An antibody Fv against a bacterial DUF86 domain-containing protein

A proline marks the binding site on this bacterial DUF86 domain-containing protein. It sits in a short loop with an asparagine, a threonine and an isoleucine, amid helices that mix acidic and hydrophobic side chains. All structures and binding effects described here are computed predictions, and none was measured in a laboratory.

The target sequence is: MKTNEVYLRHILDAIQQIESYTSGIDREEFRSDRMRQDAVIRQIEVIGEASRQVSDDFQEEHNTIPWADIIGMRNRIAHDYTNVDLDIVWEVIHHDMPTLKDTVKRIFE

The starting antibody Fv is: VH: QVQLVQSGAEVKKPGASVKVSCKASGYTFTKFAIHWVRQAPGQGLEWMGYIIPEFGITKYNEKFRGKATMTSDTSASTAYMELSSLRSDDTAVYYCARNGKKSKALAYWGQGTTVTVSS VL: DIVMTQSPSTLSASVGDRVTITCKASQDIGGSLAWYQQKPGKAPKLLISDASKLQSGVPSRFSGSGSGTEFTLTISSLQPDDFATYFCQQTFFNVATFGQGTKLEIK

Here is the predicted structure of the unmutated complex.
């Protein structure tokens, strides 16, 4: 059984991959690059799965992390598996992921 | 029991600033975000943003970016929201609020602080 | 941006009536919806979270239902204490978006 720390590390690693995939590109470039979109969405799924594995007690203690939103994020950005809202994806990776990353990093100290 | 107690009513002139405080008790202040919500006279509720006191991390509704500044003092278990360059349309009741343990719905509210901006 | 639209804007009813207030989201929000009650001069009070989860201390005559884009708040038998303004709200990554409100008035 993996510890909460292992799953938090997976979350951080996935966020760093998203940052790497989107470094130096703008919104229009992102919207035109299907392979990059798929790679980002895969990492969003990794974040959700890792978050689901974090214990309920830990999630409660760190309530400022939006666990339910992270776990369910894939469903909020796509109504079905063929129809992804790229505007929501772009907003999440540029405006929400940085806050999540900072919060998780500070838990490690 | 969780309580959020806000500073008293303020009357300000256009161009001034105001700093509203929200003192928390009954829980570990650093474990929850503090949200700020505005309600202009006769109007609905408008989310302004939040602060995560443990880290000083903030997020603003874009409408209030540059107008509102959210800070906290963890040693005093107090969150602050400052409004700058006040105009008459900043006249409103300002609430602080905290989410519940199991959901992100705003379960606990301060009593509100009326800010009146008049010439 | 998600827009939350309530209907009706004003509702007149009598004590004992069953009333329903509707909230529509501009896109699918799953079950991430809360309902609040606000009386004049008072802070809002959380009634329902997660579309249907009744908060502790809230009378059982209040109920919520819906998912996706359409949600309802129902008061099964209106009491004098229930005349107030009601707001719906969705949340995503701690960002809140409120509906414009529904004023419930005594007929």
């Amino acid at each position: 059984m993996k510890t909460n720390e292992v799953y938090l590390r997976h979350i951080l690693d996935a966020i760093q991959q998203i940052e790497s995939y989107t470094s130096g590109i703008d919104r229009e470039e992102f919207r035109s690059d299907r392979m990059r979109q798929d790679a980002v969405i895969r990492q969003i799924e990794v974040i959700g799965e890792a978050s689901r594995q974090v214990s309920d007690d830990f999630q409660e203690e760190h309530n400022t992390i939006p666990w339910a939103d992270i776990i369910g994020m894939r469903n909020r950005i796509a109504h079905d598996y063929t129809n992804v809202d790229l505007d929501i994806v772009w907003e999440v990776i540029h405006h929400d992921m940085p806050t999540l990353k900072d919060t998780v990093k500070r838990i490690f100290e | 029991q969780v309580q959020l107690v806000q500073s008293g009513a303020e009357v300000k002139k256009p161009g001034a600033s105001v700093k509203v405080s929200c003192k928390a008790s009954g829980y570990t202040f650093t474990k929850f975000a503090i949200h700020w919500v505005r309600q202009a006279p006769g109007q609905g509720l408008e989310w302004m943003g939040y602060i995560i006191p443990e880290f000083g991390i903030t997020k603003y509704n874009e409408k209030f970016r540059g107008k509102a500044t959210m800070t906290s003092d963890t040693s005093a278990s107090t969150a602050y929201m400052e409004l700058s360059s006040l105009r008459s349309d900043d006249t409103a009741v300002y609430y602080c609020a905290r989410n519940g343990k199991k959901s992100k719905a705003l379960a606990y509210w301060g009593q509100g602080t009326t800010v009146t901006v008049s010439s | 941006d998600i827009v939350m639209t309530q209907s009706p804007s004003t509702l007149s009813a009598s004590v004992g009536d069953r009333v329903t207030i509707t909230c529509k989201a501009s896109q699918d929000i799953g079950g991430s919806l809360a309902w609040y009650q606000q009386k004049p001069g008072k802070a809002p009070k959380l009634l329902i979270s997660d579309a249907s989860k009744l908060q502790s201390g809230v009378p059982s005559r209040f109920s919520g239902s819906g998912s996706g884009t359409e949600f309802t708040l129902t008061i099964s038998s209106l009491q004098p204490d229930d005349f107030a303004t009601y707001f719906c709200q969705q949340t995503f990554f701690n960002v809140a978006t409120f509906g414009q409100g529904t004023k419930l008035e005594i007929k």

Antibody residues are labelled HC (heavy chain) or LC (light chain), and unlabelled residues belong to the target. Numbering runs sequentially along each chain, not by an antibody scheme. Each variant is made from the working design, the best so far, and compared with it.

The first variant is HC F55M + LC F92Y. HC F55, in CDR-H2, lies against T103 and R106, and LC F92, in CDR-L3, against D69, R76 and V92. The pair ranks worse and is dropped. The methionine loses T103 and the tyrosine loses V92, so reduced packing at either place may be responsible.

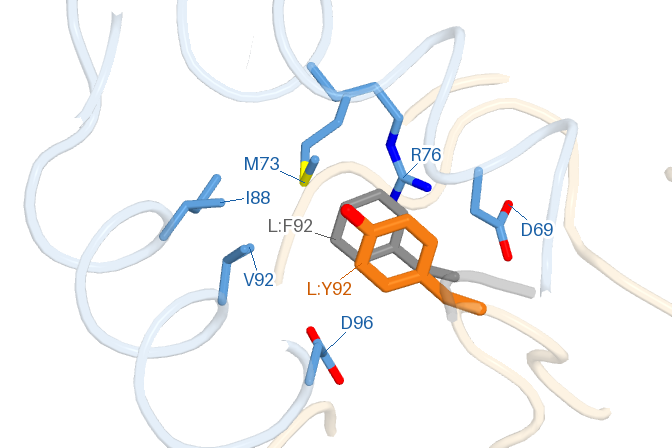
LC F92Y near D69, R76 and V92, with the old side chain gray, the new one orange and target residues blue. Throughout, dashed lines are the polar contacts of just the one model drawn; a bond that most other predictions lack is treated as absent in the text.

HC K104V replaces a CDR-H3 lysine that hydrogen-bonds to the backbone and side chain of N63. The mutation is predicted to diminish binding. Valine finds no steady contact, and HC N99 and HC K101 also lose their bonds to N63, suggesting that a short, nonpolar residue unsettles the surrounding polar network.

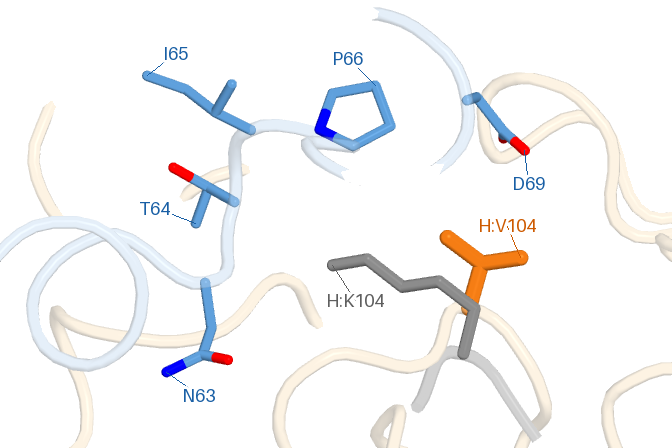
HC K104V beside the target loop from N63 to P66.

HC K104Q puts glutamine in place of the same N63-bonding lysine. This variant is less likely to bind, by the model, so lysine stays. Glutamine rests on P66 without bonding to N63. Polarity alone seems insufficient, and reach or positive charge may matter.

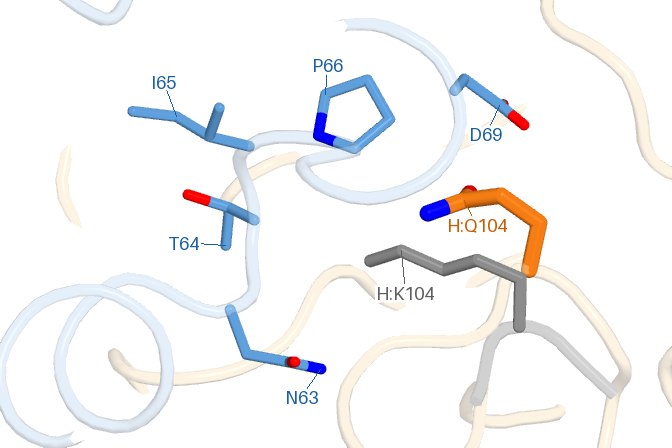
HC K104Q with N63, P66 and D69.

LC F93K changes a CDR-L3 phenylalanine that nestles among P66, D69, I70, M73, V92 and D96 while its backbone hydrogen-bonds to D69. The variant ranks far worse. The model cannot place it with confidence, so its contacts are unknown, but burying a charge among largely hydrophobic side chains is probably costly.

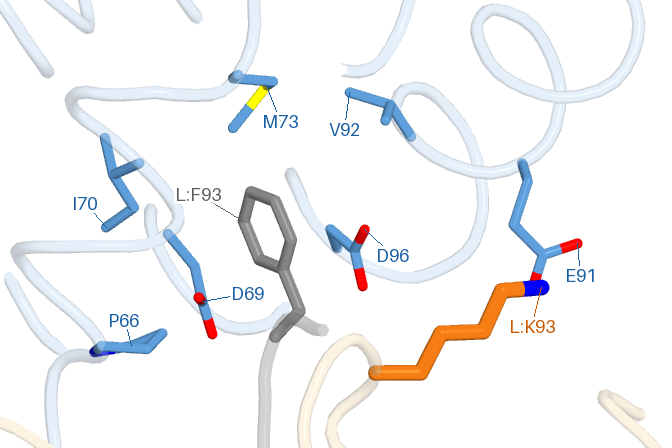
LC F93K among P66, I70, M73, V92 and D96.

In HC K101V, the outgoing CDR-H3 lysine forms a salt bridge with E60 and a backbone hydrogen bond to N63. Predicted binding is about unchanged, and the mutation is not kept. Valine only grazes N63, while neighbouring HC K102 comes to rest against E60. The salt bridge may be worth little, or the neighbour may compensate.

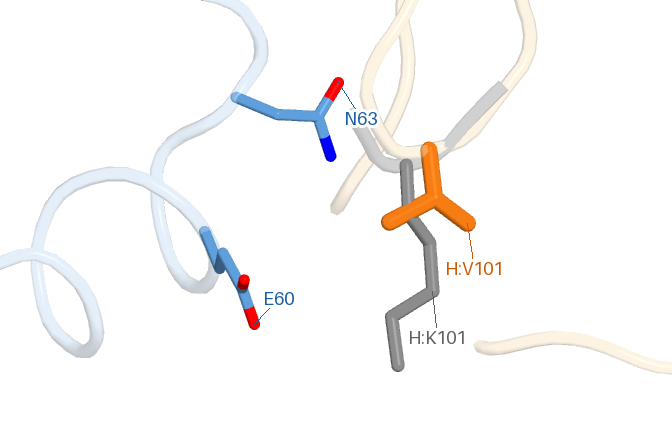
HC K101V beside E60 and N63.

LC F93G removes the ring lodged among P66, I70, M73 and V92. The result is predicted to bind far more weakly, and no reliable binding geometry emerges. Because glycine adds no charge, loss of the ring's packing is a plausible cause shared with LC F93K, though added flexibility could contribute.

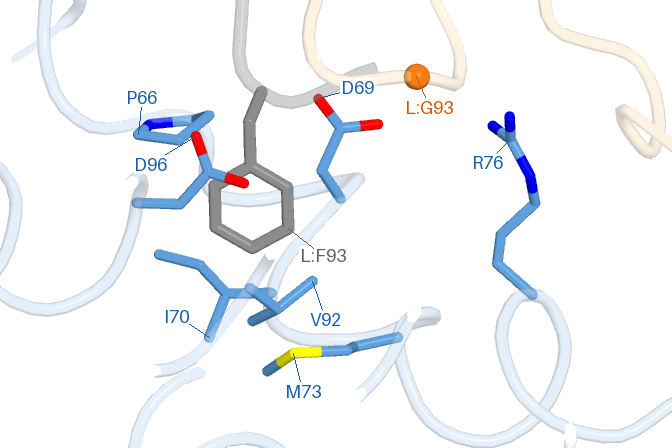
LC F93G, laid onto the earlier design's pose, with P66, I70, M73 and V92.

HC Y50A trims a CDR-H2 tyrosine that only brushes T99. It ranks far worse. Alanine has no steady target contact, and hydrogen bonds from HC K104 to N63 and from LC N94 to the T64 backbone disappear. The tyrosine's slight contact cannot explain so large an effect; it may instead brace the neighbouring antibody loops.

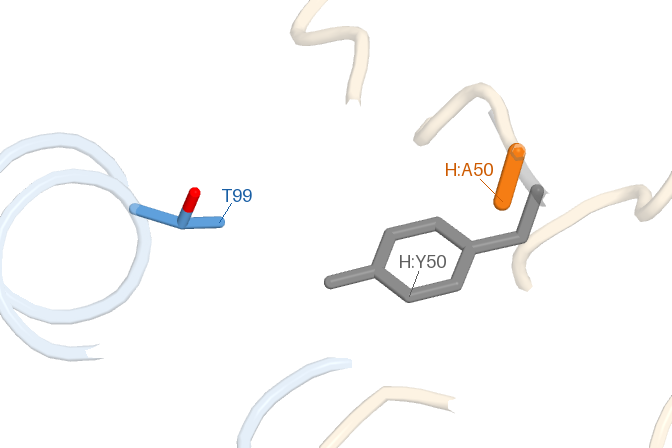
HC Y50A next to T99.

HC A33L + LC T91S alters a CDR-H1 alanine that just reaches T64 and a CDR-L3 threonine that skims D69 and R76. The combination is predicted to boost binding and becomes the working design. Leucine now packs against T64, while serine skims only R76. Filling spare room beside T64 is a reasonable explanation, although neither mutation is tested alone.

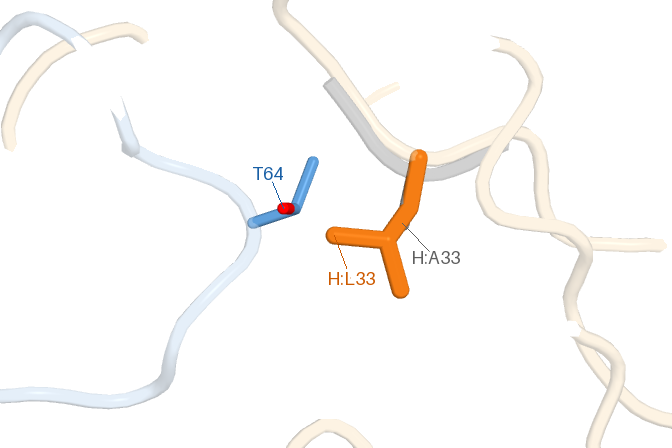
HC A33L next to T64.

HC L33A + HC K102G takes that leucine off T64 and removes a CDR-H3 lysine in faint contact with E60. By the model, this variant is far less likely to bind. Alanine hardly reaches T64, glycine has no steady contact, and HC K101 and HC K104 lose bonds to N63, though HC K104 gains a salt bridge with D69. Lost packing and a more flexible CDR-H3 could each contribute.

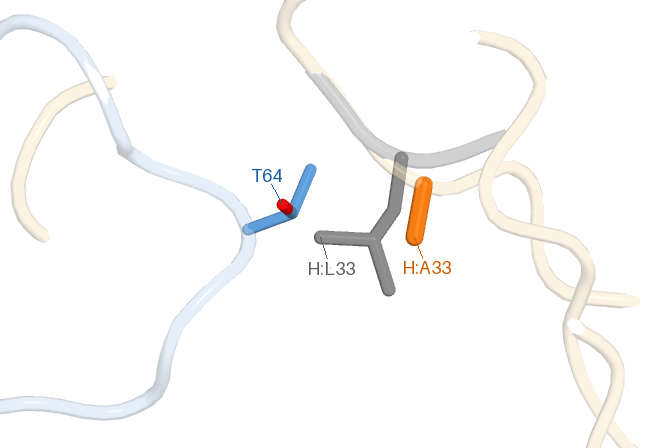
HC L33A next to T64.

HC K102M + LC D28W replaces the same lysine near E60, plus a CDR-L1 aspartate whose backbone hydrogen-bonds to R76. It ranks about level and is set aside. Methionine makes no steady contact, while tryptophan keeps the backbone bond and spreads over N75, R76 and H79. More contact evidently need not bring a predicted gain.

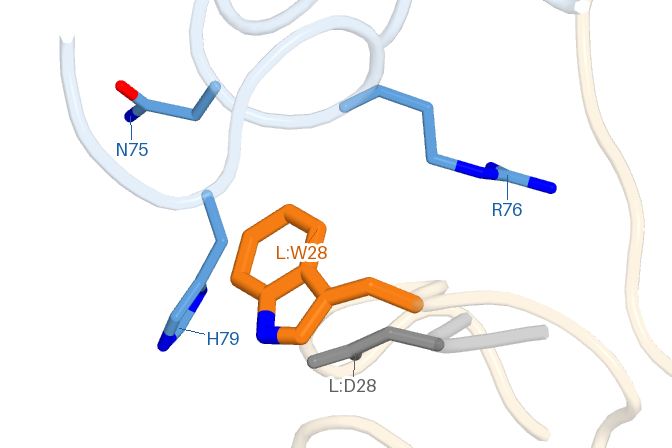
LC D28W with N75, R76 and H79.

In HC E54Q + HC K104R, the CDR-H2 glutamate has no steady target partner, and the lysine at this stage bonds only to the N63 backbone. The pair is predicted to bind more tightly, and both mutations are carried forward. Arginine bonds to the backbone and side chain of N63 and leans on P66, while glutamine stays unengaged. A long, positive hydrogen-bond donor would fit the valine and glutamine results at HC 104, but removing a negative charge at HC 54 could also help against this acidic target.

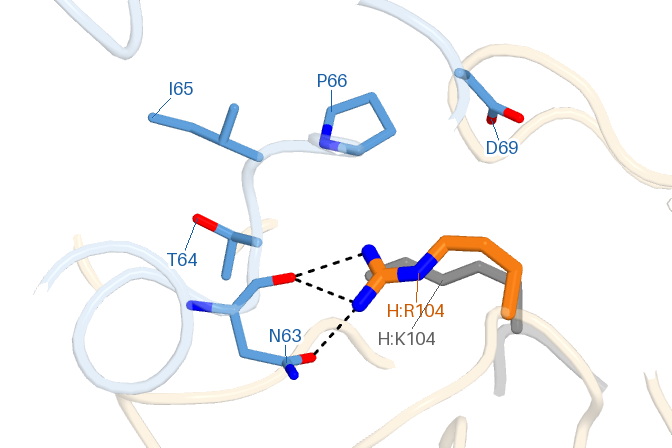
HC K104R with N63, P66 and D69.

LC I29R changes a CDR-L1 isoleucine in glancing contact with R76. It ranks better and joins the working design. Arginine lies against I88, while LC F92 leaves D69 and R76, and HC R104 leaves P66. The longer side chain may help by reaching new surface, though no salt bridge appears and the contacts only partly explain the gain.

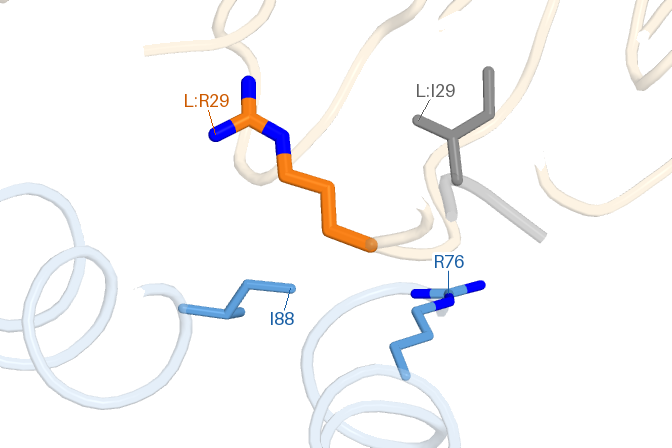
LC I29R near R76 and I88, with the old binder laid onto the new pose.

HC I52L + LC F93N swaps a CDR-H2 isoleucine resting on T64 and the ring surrounded by P66, I70, M73 and V92. This is predicted to diminish binding greatly. Leucine still meets T64. Asparagine keeps the backbone bond to D69 and adds a hydrogen bond to D96, but gives up I70, M73 and V92. The new polar bond probably cannot repay that lost hydrophobic burial.

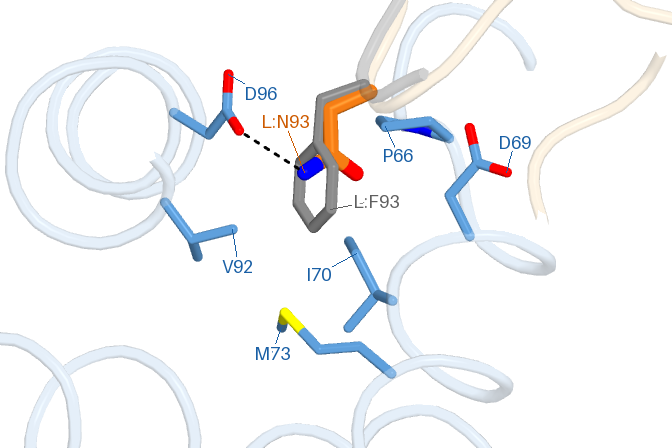
LC F93N among P66, D69, I70, M73, V92 and D96.

HC F32Q + HC F55V replaces a CDR-H1 ring lying on N63 and a CDR-H2 ring now spanning T103, R106 and I107. The variant is predicted to bind more weakly. Glutamine gains a hydrogen bond to N63 as HC N99 loses its own. Valine touches only R106, without the earlier backbone bond, and may be too small to cover that helix.

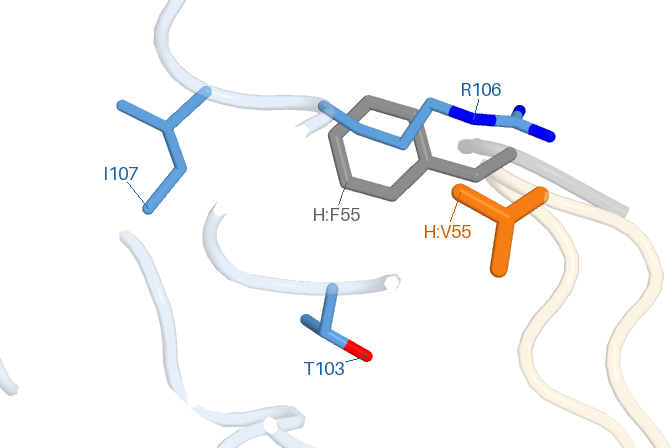
HC F55V against T103, R106 and I107.

HC F32T + LC G31R again changes the ring on N63, along with a CDR-L1 glycine that grazes D69 and R76. It ranks worse. Threonine still meets N63, but the new arginine finds no steady partner and LC R29 loses I88. Either a smaller surface against N63 or a disturbed CDR-L1 could account for this.

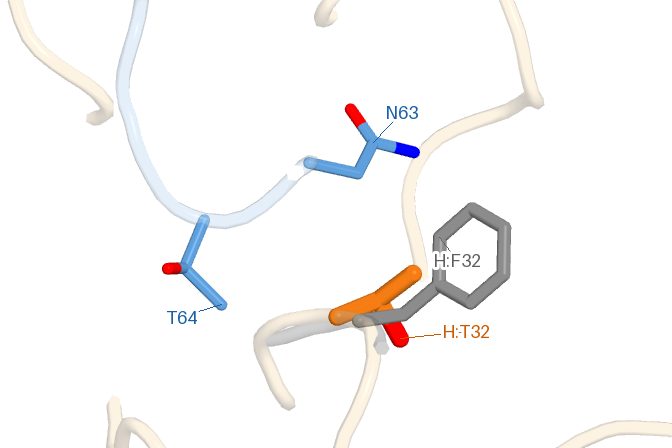
HC F32T beside N63 and T64.

LC F93I + LC N94I alters adjacent residues: the ring set against I70, M73 and V92, and an asparagine that bonds to the T64 backbone and touches P66. The model finds this variant far less likely to bind. Both isoleucines settle on D96 and abandon the other partners. Hydrophobicity alone may not replace a flat aromatic ring, although losing the asparagine could matter too.

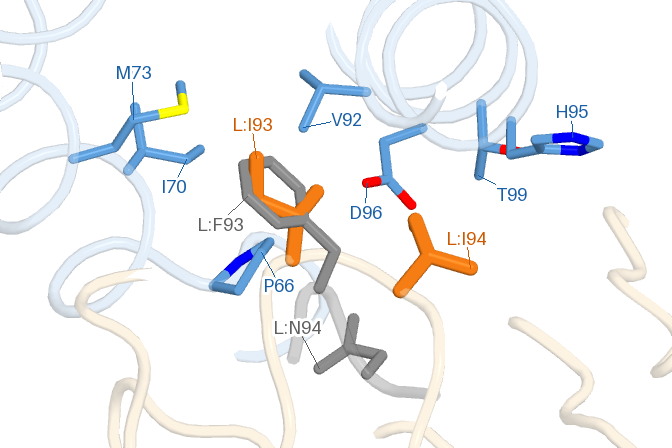
LC F93I + LC N94I with P66, I70, M73, V92 and D96.

HC F55P + LC F92G removes the ring covering T103, R106 and I107 and another that now touches only V92. The pair ranks far worse. Proline retains only packing against R106, glycine merely brushes D69, and HC Y50, HC I57 and HC K59 lose contacts nearby. Besides removing aromatic surface, proline and glycine may reshape their loops.

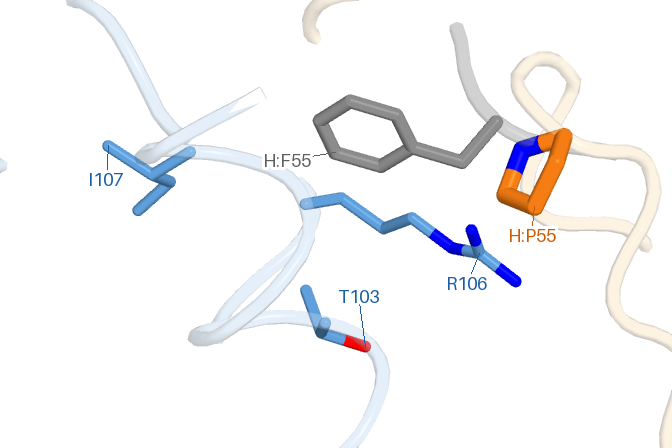
HC F55P against T103, R106 and I107.

HC L33I + HC K101T changes the leucine on T64 and the lysine paired with E60. Predicted binding holds roughly steady, and the working design stands. Isoleucine still packs against T64, and threonine keeps the backbone bond to N63 while losing E60. As with HC K101V, the salt bridge appears dispensable.

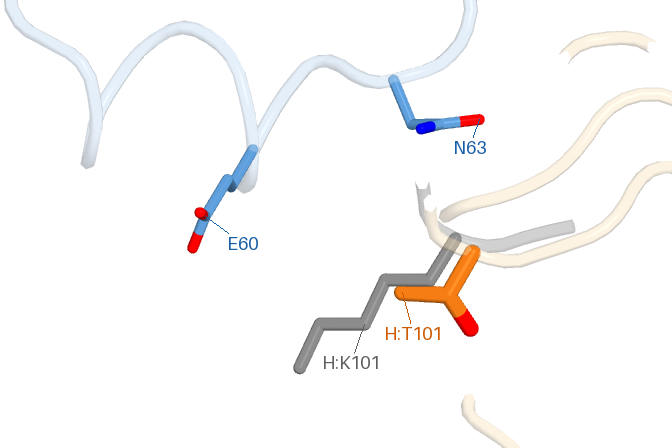
HC K101T beside E60 and N63.

The best design overall carries HC A33L + HC E54Q + HC K104R + LC I29R + LC T91S. It ranks far better than the start, and its interface is modelled with confidence.

Its sequence is: VH: QVQLVQSGAEVKKPGASVKVSCKASGYTFTKFLIHWVRQAPGQGLEWMGYIIPQFGITKYNEKFRGKATMTSDTSASTAYMELSSLRSDDTAVYYCARNGKKSRALAYWGQGTTVTVSS VL: DIVMTQSPSTLSASVGDRVTITCKASQDRGGSLAWYQQKPGKAPKLLISDASKLQSGVPSRFSGSGSGTEFTLTISSLQPDDFATYFCQQSFFNVATFGQGTKLEIK

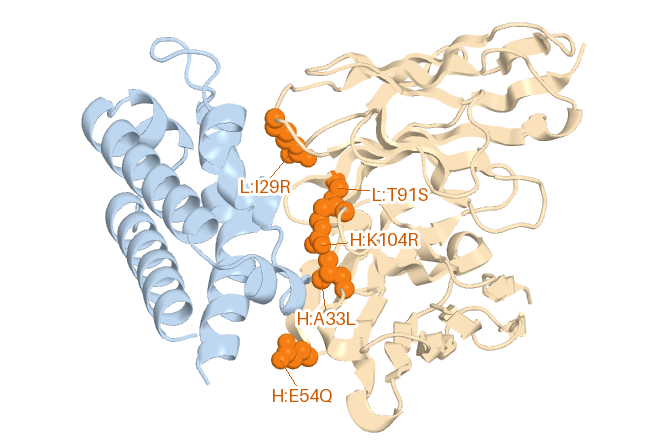
The final complex, with the target pale blue, the binder pale orange and side chains that differ from the start as orange spheres.

Against this target, the predictions most clearly favor phenylalanine at LC 93, seated among P66, I70, M73 and V92. They also favor keeping tyrosine at HC 50 and, on evidence from paired mutations, phenylalanines at HC 32, HC 55 and LC 92. Along the target loop, they prefer a long, positive donor at HC 104 for N63 and leucine or isoleucine at HC 33 for T64, with LC N94 bonding to the T64 backbone. Arginine is favored at LC 29, where it reaches I88, while HC 101 tolerates losing its salt bridge.

The changes to avoid, by the model, are charged, small or polar residues at LC 93, shorter neutral residues at HC 104, and trading interface rings for aliphatic side chains, glycine or proline. Even a residue with little target contact deserves care, since it may hold its neighbours in place.